A phenylalanine on an exposed strand marks this site on a DUF4160 domain-containing protein from Enterobacterales, offering a binder both backbone to pair with and a ring to cover.

Target: MKICSVYGTDIVMFTRDEHCPPHVHANTNNCDLRIEFSFLHNDVRLLDATPVKNKPKIRDIQALCAEMKKEVNLTKVREAWVSVIGNVCLKNKYLFCFENELLLEPEYMDKKILNANYDSKQKVTILTIEGISETIEVEL

Starting minibinder, 83 residues: SLEDIIDNTDSEKVLIEIAKMLGKEFHKNGVTKEVYKLISKILKKLAPSNIQYIYDRETGEVEPRRTKQQIEFTKNGEPIIHN

This is the structural model for those sequences.
């Protein structure tokens, strides 16, 4: 699924056998680039380049990431990822729970994210947190 | 000291960068009362801005994130949600 293009290079989301973290692909200079996006923030970064010997110049990678950071492209890819992959890749993520006073046993500092849903219309990721009856909405 | 910096700044950007640094130290060295106290001070200052911390137990990354709700924590660690 094509998300966008930069100077003739297509940025695509694969629809099979994709794993966390959320990512897209760009193929340029006979090199496959995996570019990570997130359901918690709007930053975009290079995960890896295969093969490394064909890795494009930093300027070209930055241009791909900058195009993916545009709101329209992040919305499109997030919707596509949820539709095809079915999860938002928040396994092993926790909400820190700090108190106004010192705890004696600091191992109670975080609450597990039990589930998460993306809402593109409200531009939020909706979190269900262990021990919290209400949902938490992370602004994107 | 780092505590003096936290006590005397109102810059969200500065507080967020300190929180990221402390989260990495927390992951690397485990939780100490000193690190806990400093992060709690930062959270108290950021609470009116609805900033929460998402922690990745595999990487040790701590990401402050803005939420629509204000979340307040009691001294027993129980959350109170304000809409």
């Amino acid at each position: 699924m094509k998300i966008c293009s930069v100077y003739g290079t297509d940025i695509v989301m694969f629809t099979r056998d994709e794993h966390c973290p959320p990512h897209v692909h760009a193929n340029t200079n006979n090199c496959d680039l995996r570019i990570e996006f997130s359901f918690l923030h709007n930053d975009v970064r290079l995960l890896d380049a295969t093969p490394v010997k064909n890795k494009p110049k930093i300027r070209d990678i930055q241009a791909l990431c900058a195009e993916m950071k545009k709101e329209v492209n992040l919305t499109k890819v997030r919707e596509a990822w949820v539709s095809v992959i079915g999860n938002v890749c928040l396994k092993n993520k926790y909400l820190f729970c700090f108190e106004n006073e010192l705890l004696l046993e600091p191992e109670y500092m975080d609450k597990k994210i039990l589930n998460a849903n993306y809402d593109s219309k409200q531009k939020v990721t909706i979190l269900t947190i262990e021990g919290i009856s209400e949902t938490i909405e992370v602004e994107l | 000291s780092l505590e003096d910096i936290i006590d005397n700044t109102d810059s969200e950007k500065v507080l967020i960068e300190i929180a990221k640094m402390l989260g990495k130290e927390f992951h690397k060295n485990g939780v100490t009362k000193e690190v806990y106290k400093l992060i709690s001070k930062i959270l108290k200052k950021l609470a009116p801005s609805n900033i929460q911390y998402i922690y990745d137990r595999e990487t040790g990354e701590v990401e402050p994130r803005r939420t629509k709700q204000q979340i307040e924590f009691t001294k027993n660690g129980e959350p109170i949600i304000h809409n």

Every structure and binding outcome described here is computed, not measured.

## Round 1: Asp56

The edit p.Asp56Leu removes the binder's salt bridge to target Lys93. It is expected to reduce affinity relative to the start, and no reliable binding mode emerges. Leucine probably leaves the lysine's charge uncompensated.

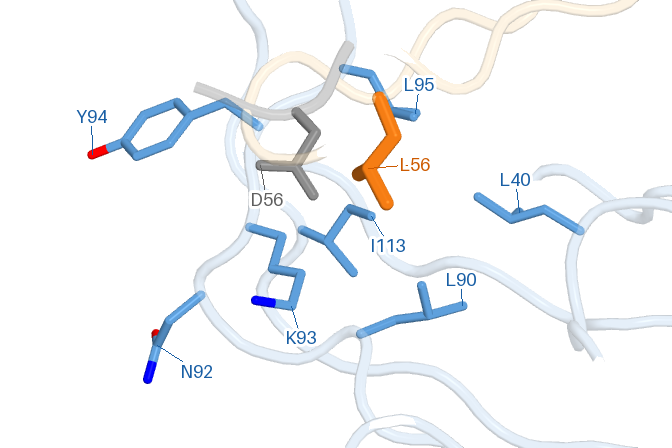
The p.Asp56Leu site near target Lys93, with the old side chain gray, the new one orange and target residues blue. Each close-up shows one of several predicted models, with close polar atoms joined by dashes; the text goes by what most predictions agree on, which may be fewer bonds.

## Round 2: Glu72

Next, p.Glu72Gly replaces a strand residue that only grazes target Asn100. The calculation disfavors it and cannot place the binder confidently. With so little contact to lose, the cause may be glycine loosening the strand.

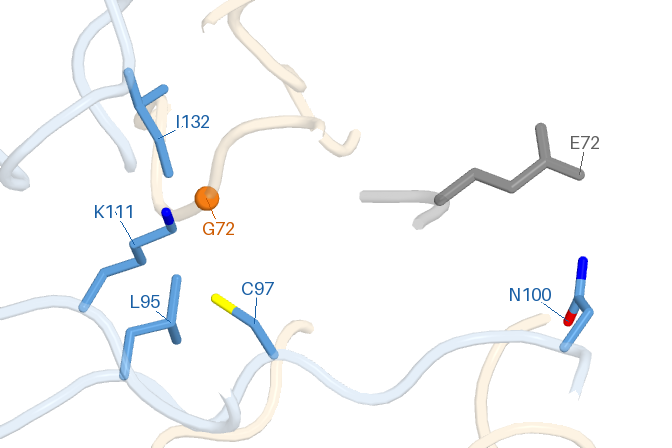
The p.Glu72Gly variant overlaid on the earlier pose, near target Asn100.

## Round 3: Gln69

Binder Gln69 touches target Ile136 and hydrogen-bonds to the backbone of Thr135 and Glu137. Shortening it with p.Gln69Thr is predicted to diminish binding, leaving the pose uncertain. Threonine may not reach those backbone groups.

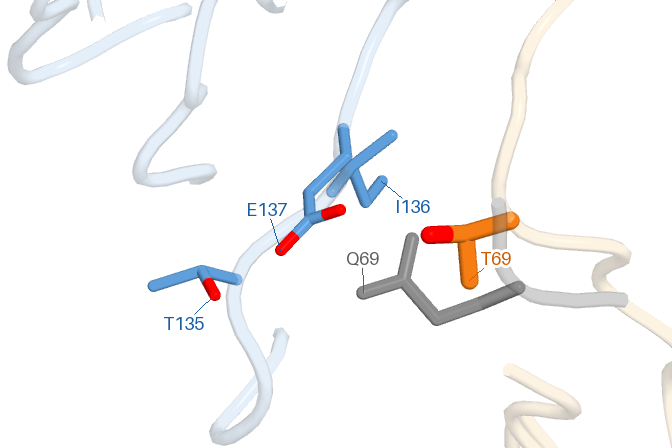
The p.Gln69Thr site with target Thr135, Ile136 and Glu137.

## Round 4: Val31 and Glu58

Here p.Val31Thr adds polarity against target Met109, while p.Glu58Asn alters a hydrogen-bond partner of target Asn92. Together they are predicted to destabilize the complex. No dependable pose results, and either contact could be responsible.

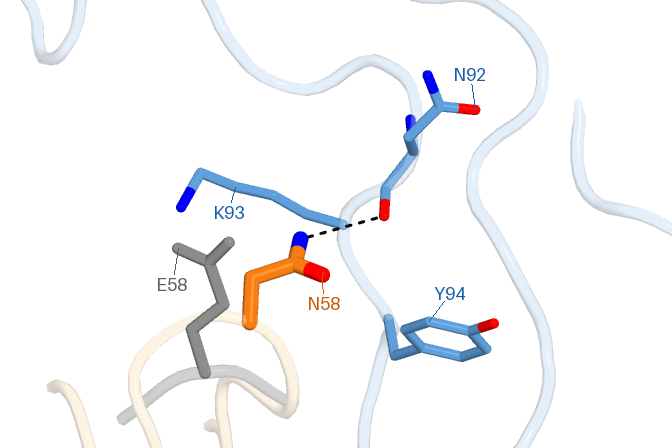
The p.Glu58Asn site beside target Asn92.

## Round 5: Tyr36 and Tyr55

The edits are p.Tyr36Phe, facing target Phe98, Glu99, Pro106 and Met109, and p.Tyr55Trp, where the binder pairs with target Tyr94 and touches Phe96. The calculation disfavors the pair and finds no convincing arrangement. The missing hydroxyl or the larger ring might explain it.

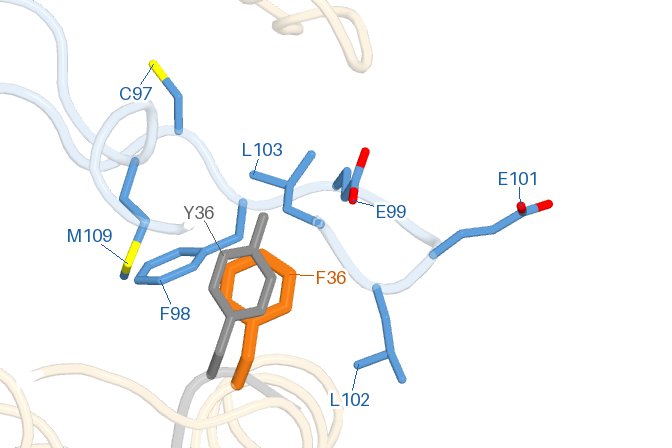
The p.Tyr36Phe edit overlaid on the earlier pose, near target Phe98 and Met109.

## Round 6: Tyr36, Lys75 and Asn76

Now p.Tyr36Asn removes that same helix ring, p.Lys75Phe removes a charge beside target Glu101, and p.Asn76Lys changes a residue without steady contacts. The set is expected to reduce affinity, and its placement is unresolved. Lost aromatic packing is one possible cause. The start remains the best design so far.

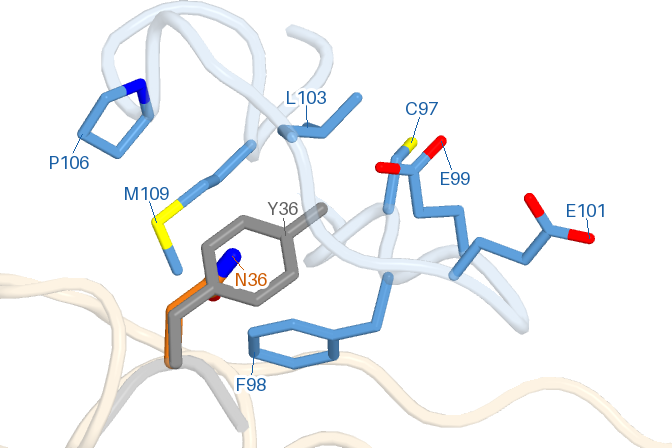
The p.Tyr36Asn edit overlaid on the earlier pose, near target Phe98 and Pro106.

## Round 7: Tyr53

With p.Tyr53Phe, a hydroxyl leaves the binder residue that rests against target Phe96 and pairs with its backbone. This is predicted to boost binding greatly and is carried forward. Both contacts persist, while binder Phe73 gains a backbone hydrogen bond to target Phe98. The local contacts do not explain the gain, though the hydroxyl may be awkward to fit or costly to bury.

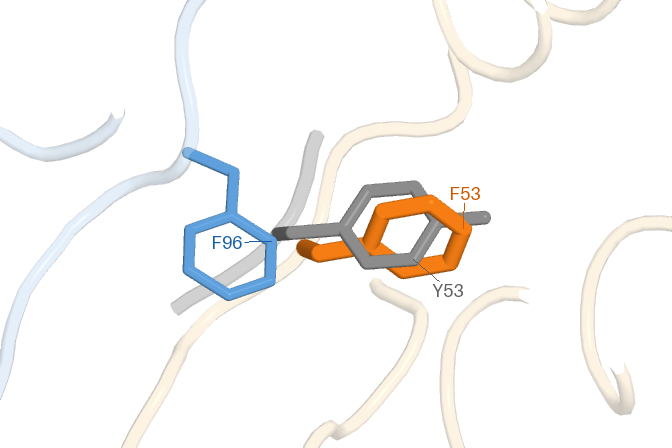
The p.Tyr53Phe site against target Phe96.

## Round 8: Tyr36, Arg57 and Gln69

This round combines p.Tyr36His, against target Leu104, Glu105, Tyr108 and Met109; p.Arg57Glu, at a salt bridge to target Asp110; and p.Gln69Ile, at hydrogen bonds to target Glu137. The calculation strongly disfavors it and yields no trustworthy pose. Charge repulsion, lost hydrogen bonds and poorer packing could all contribute.

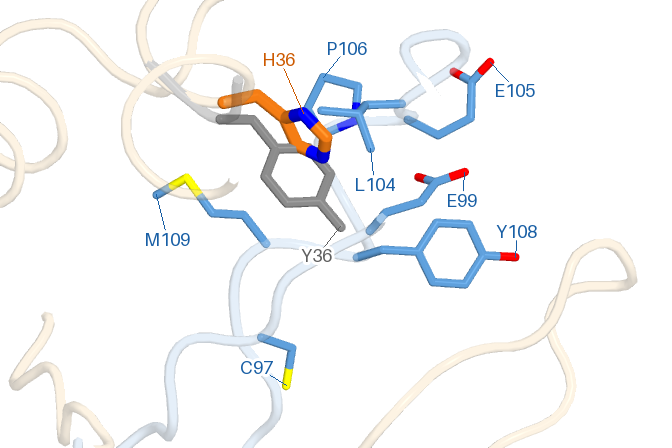
The p.Tyr36His edit overlaid on the earlier pose, near target Tyr108 and Met109.

## Round 9: Arg65 and Arg66

Binder Arg65 hydrogen-bonds to the backbone of target Leu40 and touches His41 and Val138, while binder Arg66 pairs with target Glu139. Applying p.Arg65Val and p.Arg66His is expected to enhance affinity, and both join the best design so far. Valine nestles against target Leu40 and Val138, and histidine keeps the backbone pairing. A strand-favoring hydrophobe plausibly suits that patch, but neither edit is tested alone.

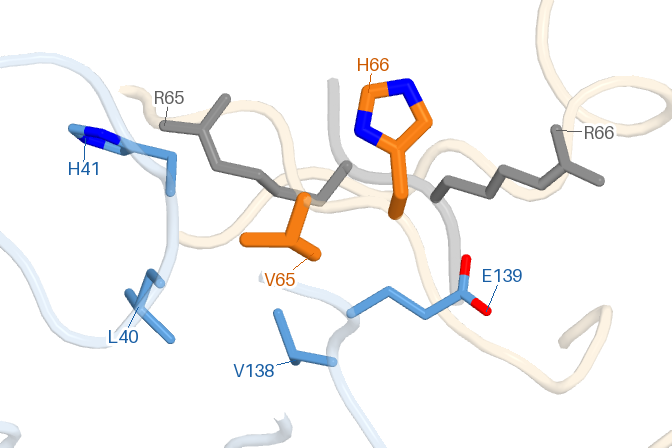
The p.Arg65Val and p.Arg66His sites with target Leu40, Val138 and Glu139.

## Round 10: Ile71

The edit p.Ile71Leu reshapes a side chain lying against target Ile136. Predicted binding is essentially unchanged, so isoleucine stays. Leucine also reaches target Ile132, but either hydrophobe seems adequate.

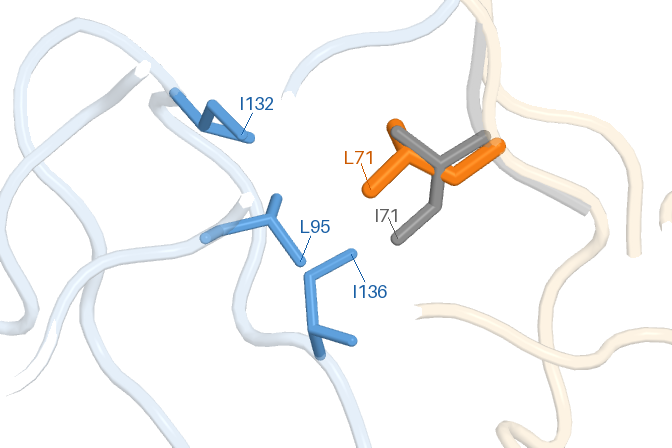
The p.Ile71Leu site with target Ile132 and Ile136.

## Round 11: Phe26, Arg57 and Phe73

Here p.Phe26Ile trims a contact with target Phe96 and Met109, p.Arg57Lys swaps the partner of target Asp110, and p.Phe73Tyr adds a hydroxyl near target Cys97, Lys111 and Ile132. The calculation shows no preference, and none is kept. Lysine preserves the salt bridge, isoleucine merely brushes target Phe96, and tyrosine retains only Cys97. New contacts elsewhere may offset the losses.

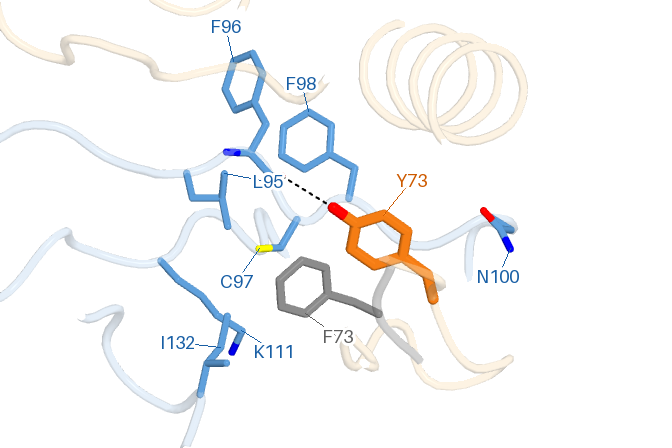
The p.Phe73Tyr site with target Cys97, Lys111 and Ile132.

## Round 12: Phe26, Phe53 and Asn76

Both p.Phe26Val and p.Phe53Ser remove rings touching target Phe96, while p.Asn76Ala shortens a residue skimming target Leu104 and Tyr108. Expected affinity holds level, and the edits are dropped. Valine touches target Met109, and serine keeps both the backbone bond and the contact with Phe96. Position 53 apparently does not require a ring.

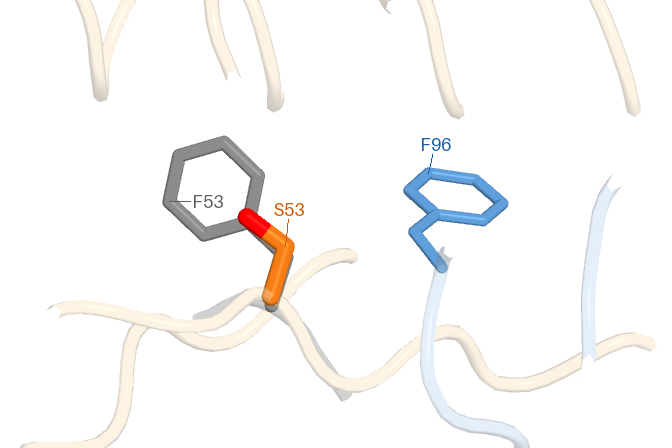
The p.Phe53Ser site against target Phe96.

## Round 13: Ile81

Binder Ile81 leans on target Glu134. Enlarging it with p.Ile81Phe is predicted to leave the complex about as stable, so it is not adopted. The ring adds target Ile132 and Ile136, perhaps balanced by hydrogen bonds lost elsewhere.

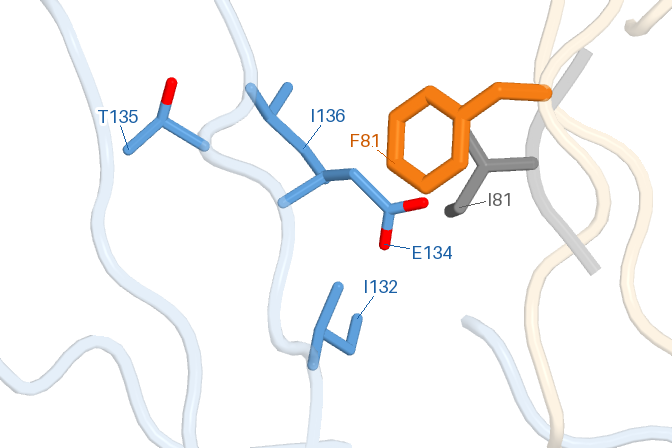
The p.Ile81Phe site with target Ile132, Glu134 and Ile136.

## Round 14: Phe26, Ile39 and His66

The edits p.Phe26Ile and p.Ile39Met alter helix residues touching target Phe96, and p.His66Arg restores the arginine paired with target Glu139. The combination is predicted to stabilize the complex and becomes the best design so far. Binder Ile26 now meets target Phe98 and Met109, binder Met39 spans target Phe96 and Phe98, and the backbone pairing persists. Better coverage of Phe98 is a plausible reason, although no edit is isolated.

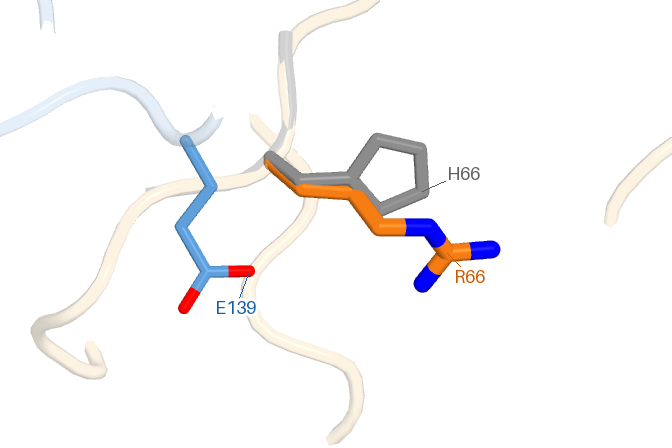
The p.His66Arg site beside target Glu139.

## Round 15: Lys33, Phe53 and Arg57

This variant carries p.Lys33Glu beside target Leu104, p.Phe53Leu against target Phe96, and p.Arg57Lys at target Tyr94 and Asp110. It is neither favored nor disfavored by the calculation and is set aside. All those partners stay in contact, suggesting that either cation can serve Asp110.

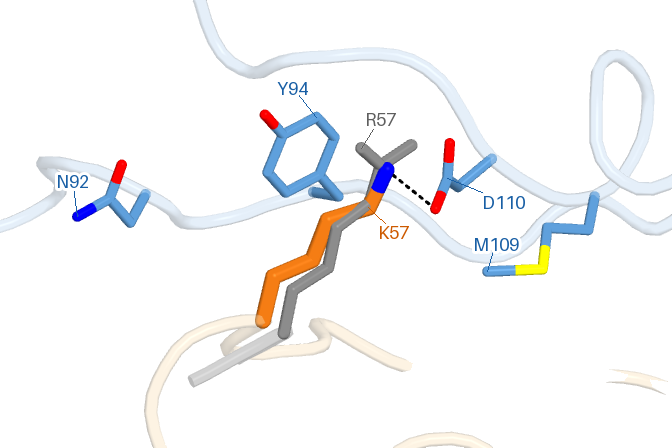
The p.Arg57Lys site with target Tyr94 and Asp110.

## Round 16: Lys33 and Phe53

Now p.Lys33Glu and p.Phe53Leu, facing target Leu104 and Phe96, come without the third edit. Predicted affinity again matches the best design so far, which stays. Both positions keep their contacts, and comparison with the previous round implies that p.Arg57Lys is roughly neutral.

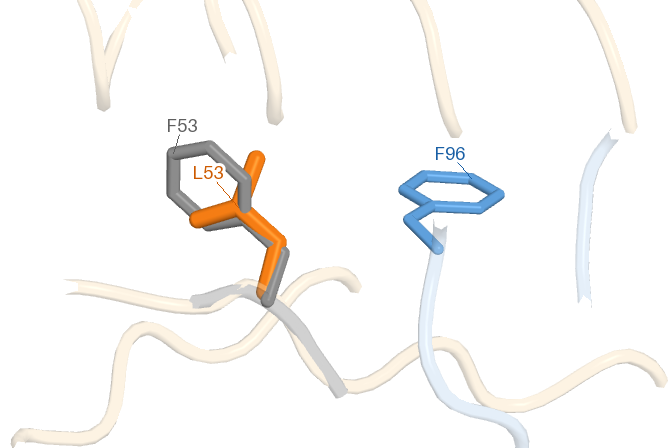
The p.Phe53Leu site against target Phe96.

## Round 17: Tyr36, Tyr55 and Glu63

Binder Tyr36 makes broad contacts and hydrogen-bonds to the backbone of target Glu99 and Tyr108. Binder Tyr55 covers target Phe96 and Met109, and binder Glu63 hydrogen-bonds to target His41. Introducing p.Tyr36Val, p.Tyr55Leu and p.Glu63His is predicted to diminish binding. Valine reaches only target Pro106, leucine keeps only its backbone pairing, and histidine touches His41 without the hydrogen bond. The thinner interface probably explains the decline.

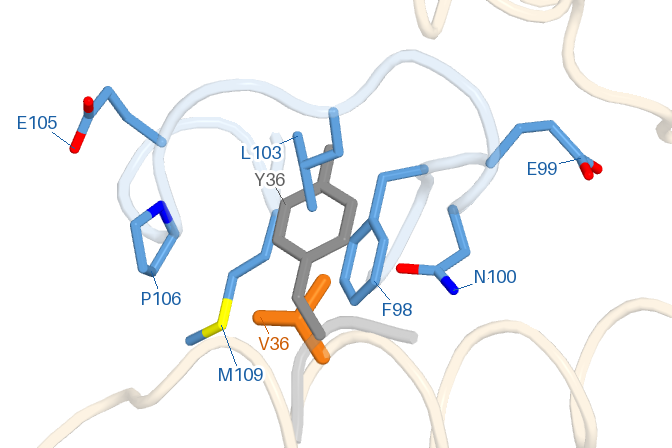
The p.Tyr36Val site with target Phe98, Pro106 and Met109.

## Round 18: Phe53, Lys68 and Gly77

Here p.Phe53Trp enlarges the ring on target Phe96, p.Lys68His changes a contact with target Val124, Glu137 and Glu139, and p.Gly77Lys replaces a glycine grazing target Glu99 and Lys111. These edits are expected to reduce affinity sharply. Tryptophan keeps its contacts, histidine loses Val124 but adds a hydrogen bond to Glu137, and lysine finds no steady partner. The contacts hardly explain so large a drop, though crowding at binder position 53 or strain at 77 might.

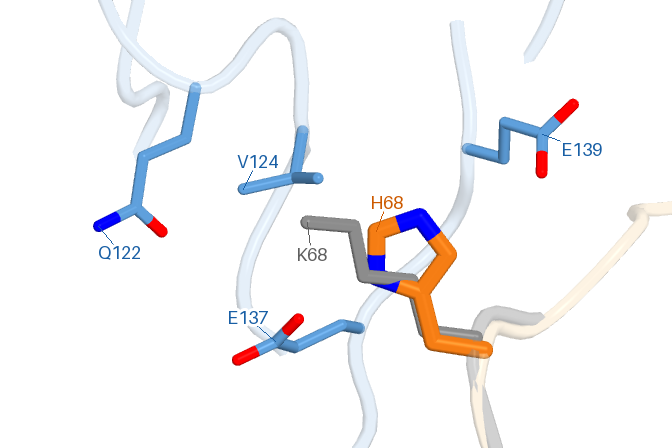
The p.Lys68His site with target Val124, Glu137 and Glu139.

## What the target wants

The best design overall comes from round 14 and is strongly favored over the start by the calculation. It carries p.Phe26Ile, p.Ile39Met, p.Tyr53Phe and p.Arg65Val.

Final sequence: SLEDIIDNTDSEKVLIEIAKMLGKEIHKNGVTKEVYKLMSKILKKLAPSNIQFIYDRETGEVEPVRTKQQIEFTKNGEPIIHN

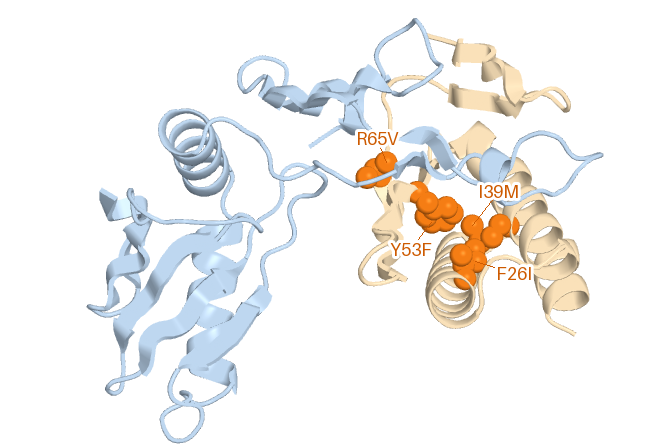
The final complex, with the target pale blue, the binder pale orange and side chains that differ from the start as orange spheres.

The predictions favor backbone pairing along two target strands, with binder positions 53 and 55 on target Phe96 and Tyr94, and 66 and 68 on target Glu139 and Glu137. Around that frame, they favor hydrophobes at binder positions 26 and 39 over target Phe98, and valine at 65 against target Leu40 and Val138, although these gains come from combined edits. Binder position 53 accepts phenylalanine, leucine or serine, and extra bulk at 81 brings no predicted benefit.

They also favor keeping the binder's Asp56, Gln69 and Glu72 and, less certainly, its tyrosines at 36 and 55 and a positive charge at 57. The choices to avoid are tyrosine at 53, glycine at 72 and, on the evidence of combined edits only, tryptophan at 53 or an acid facing target Asp110.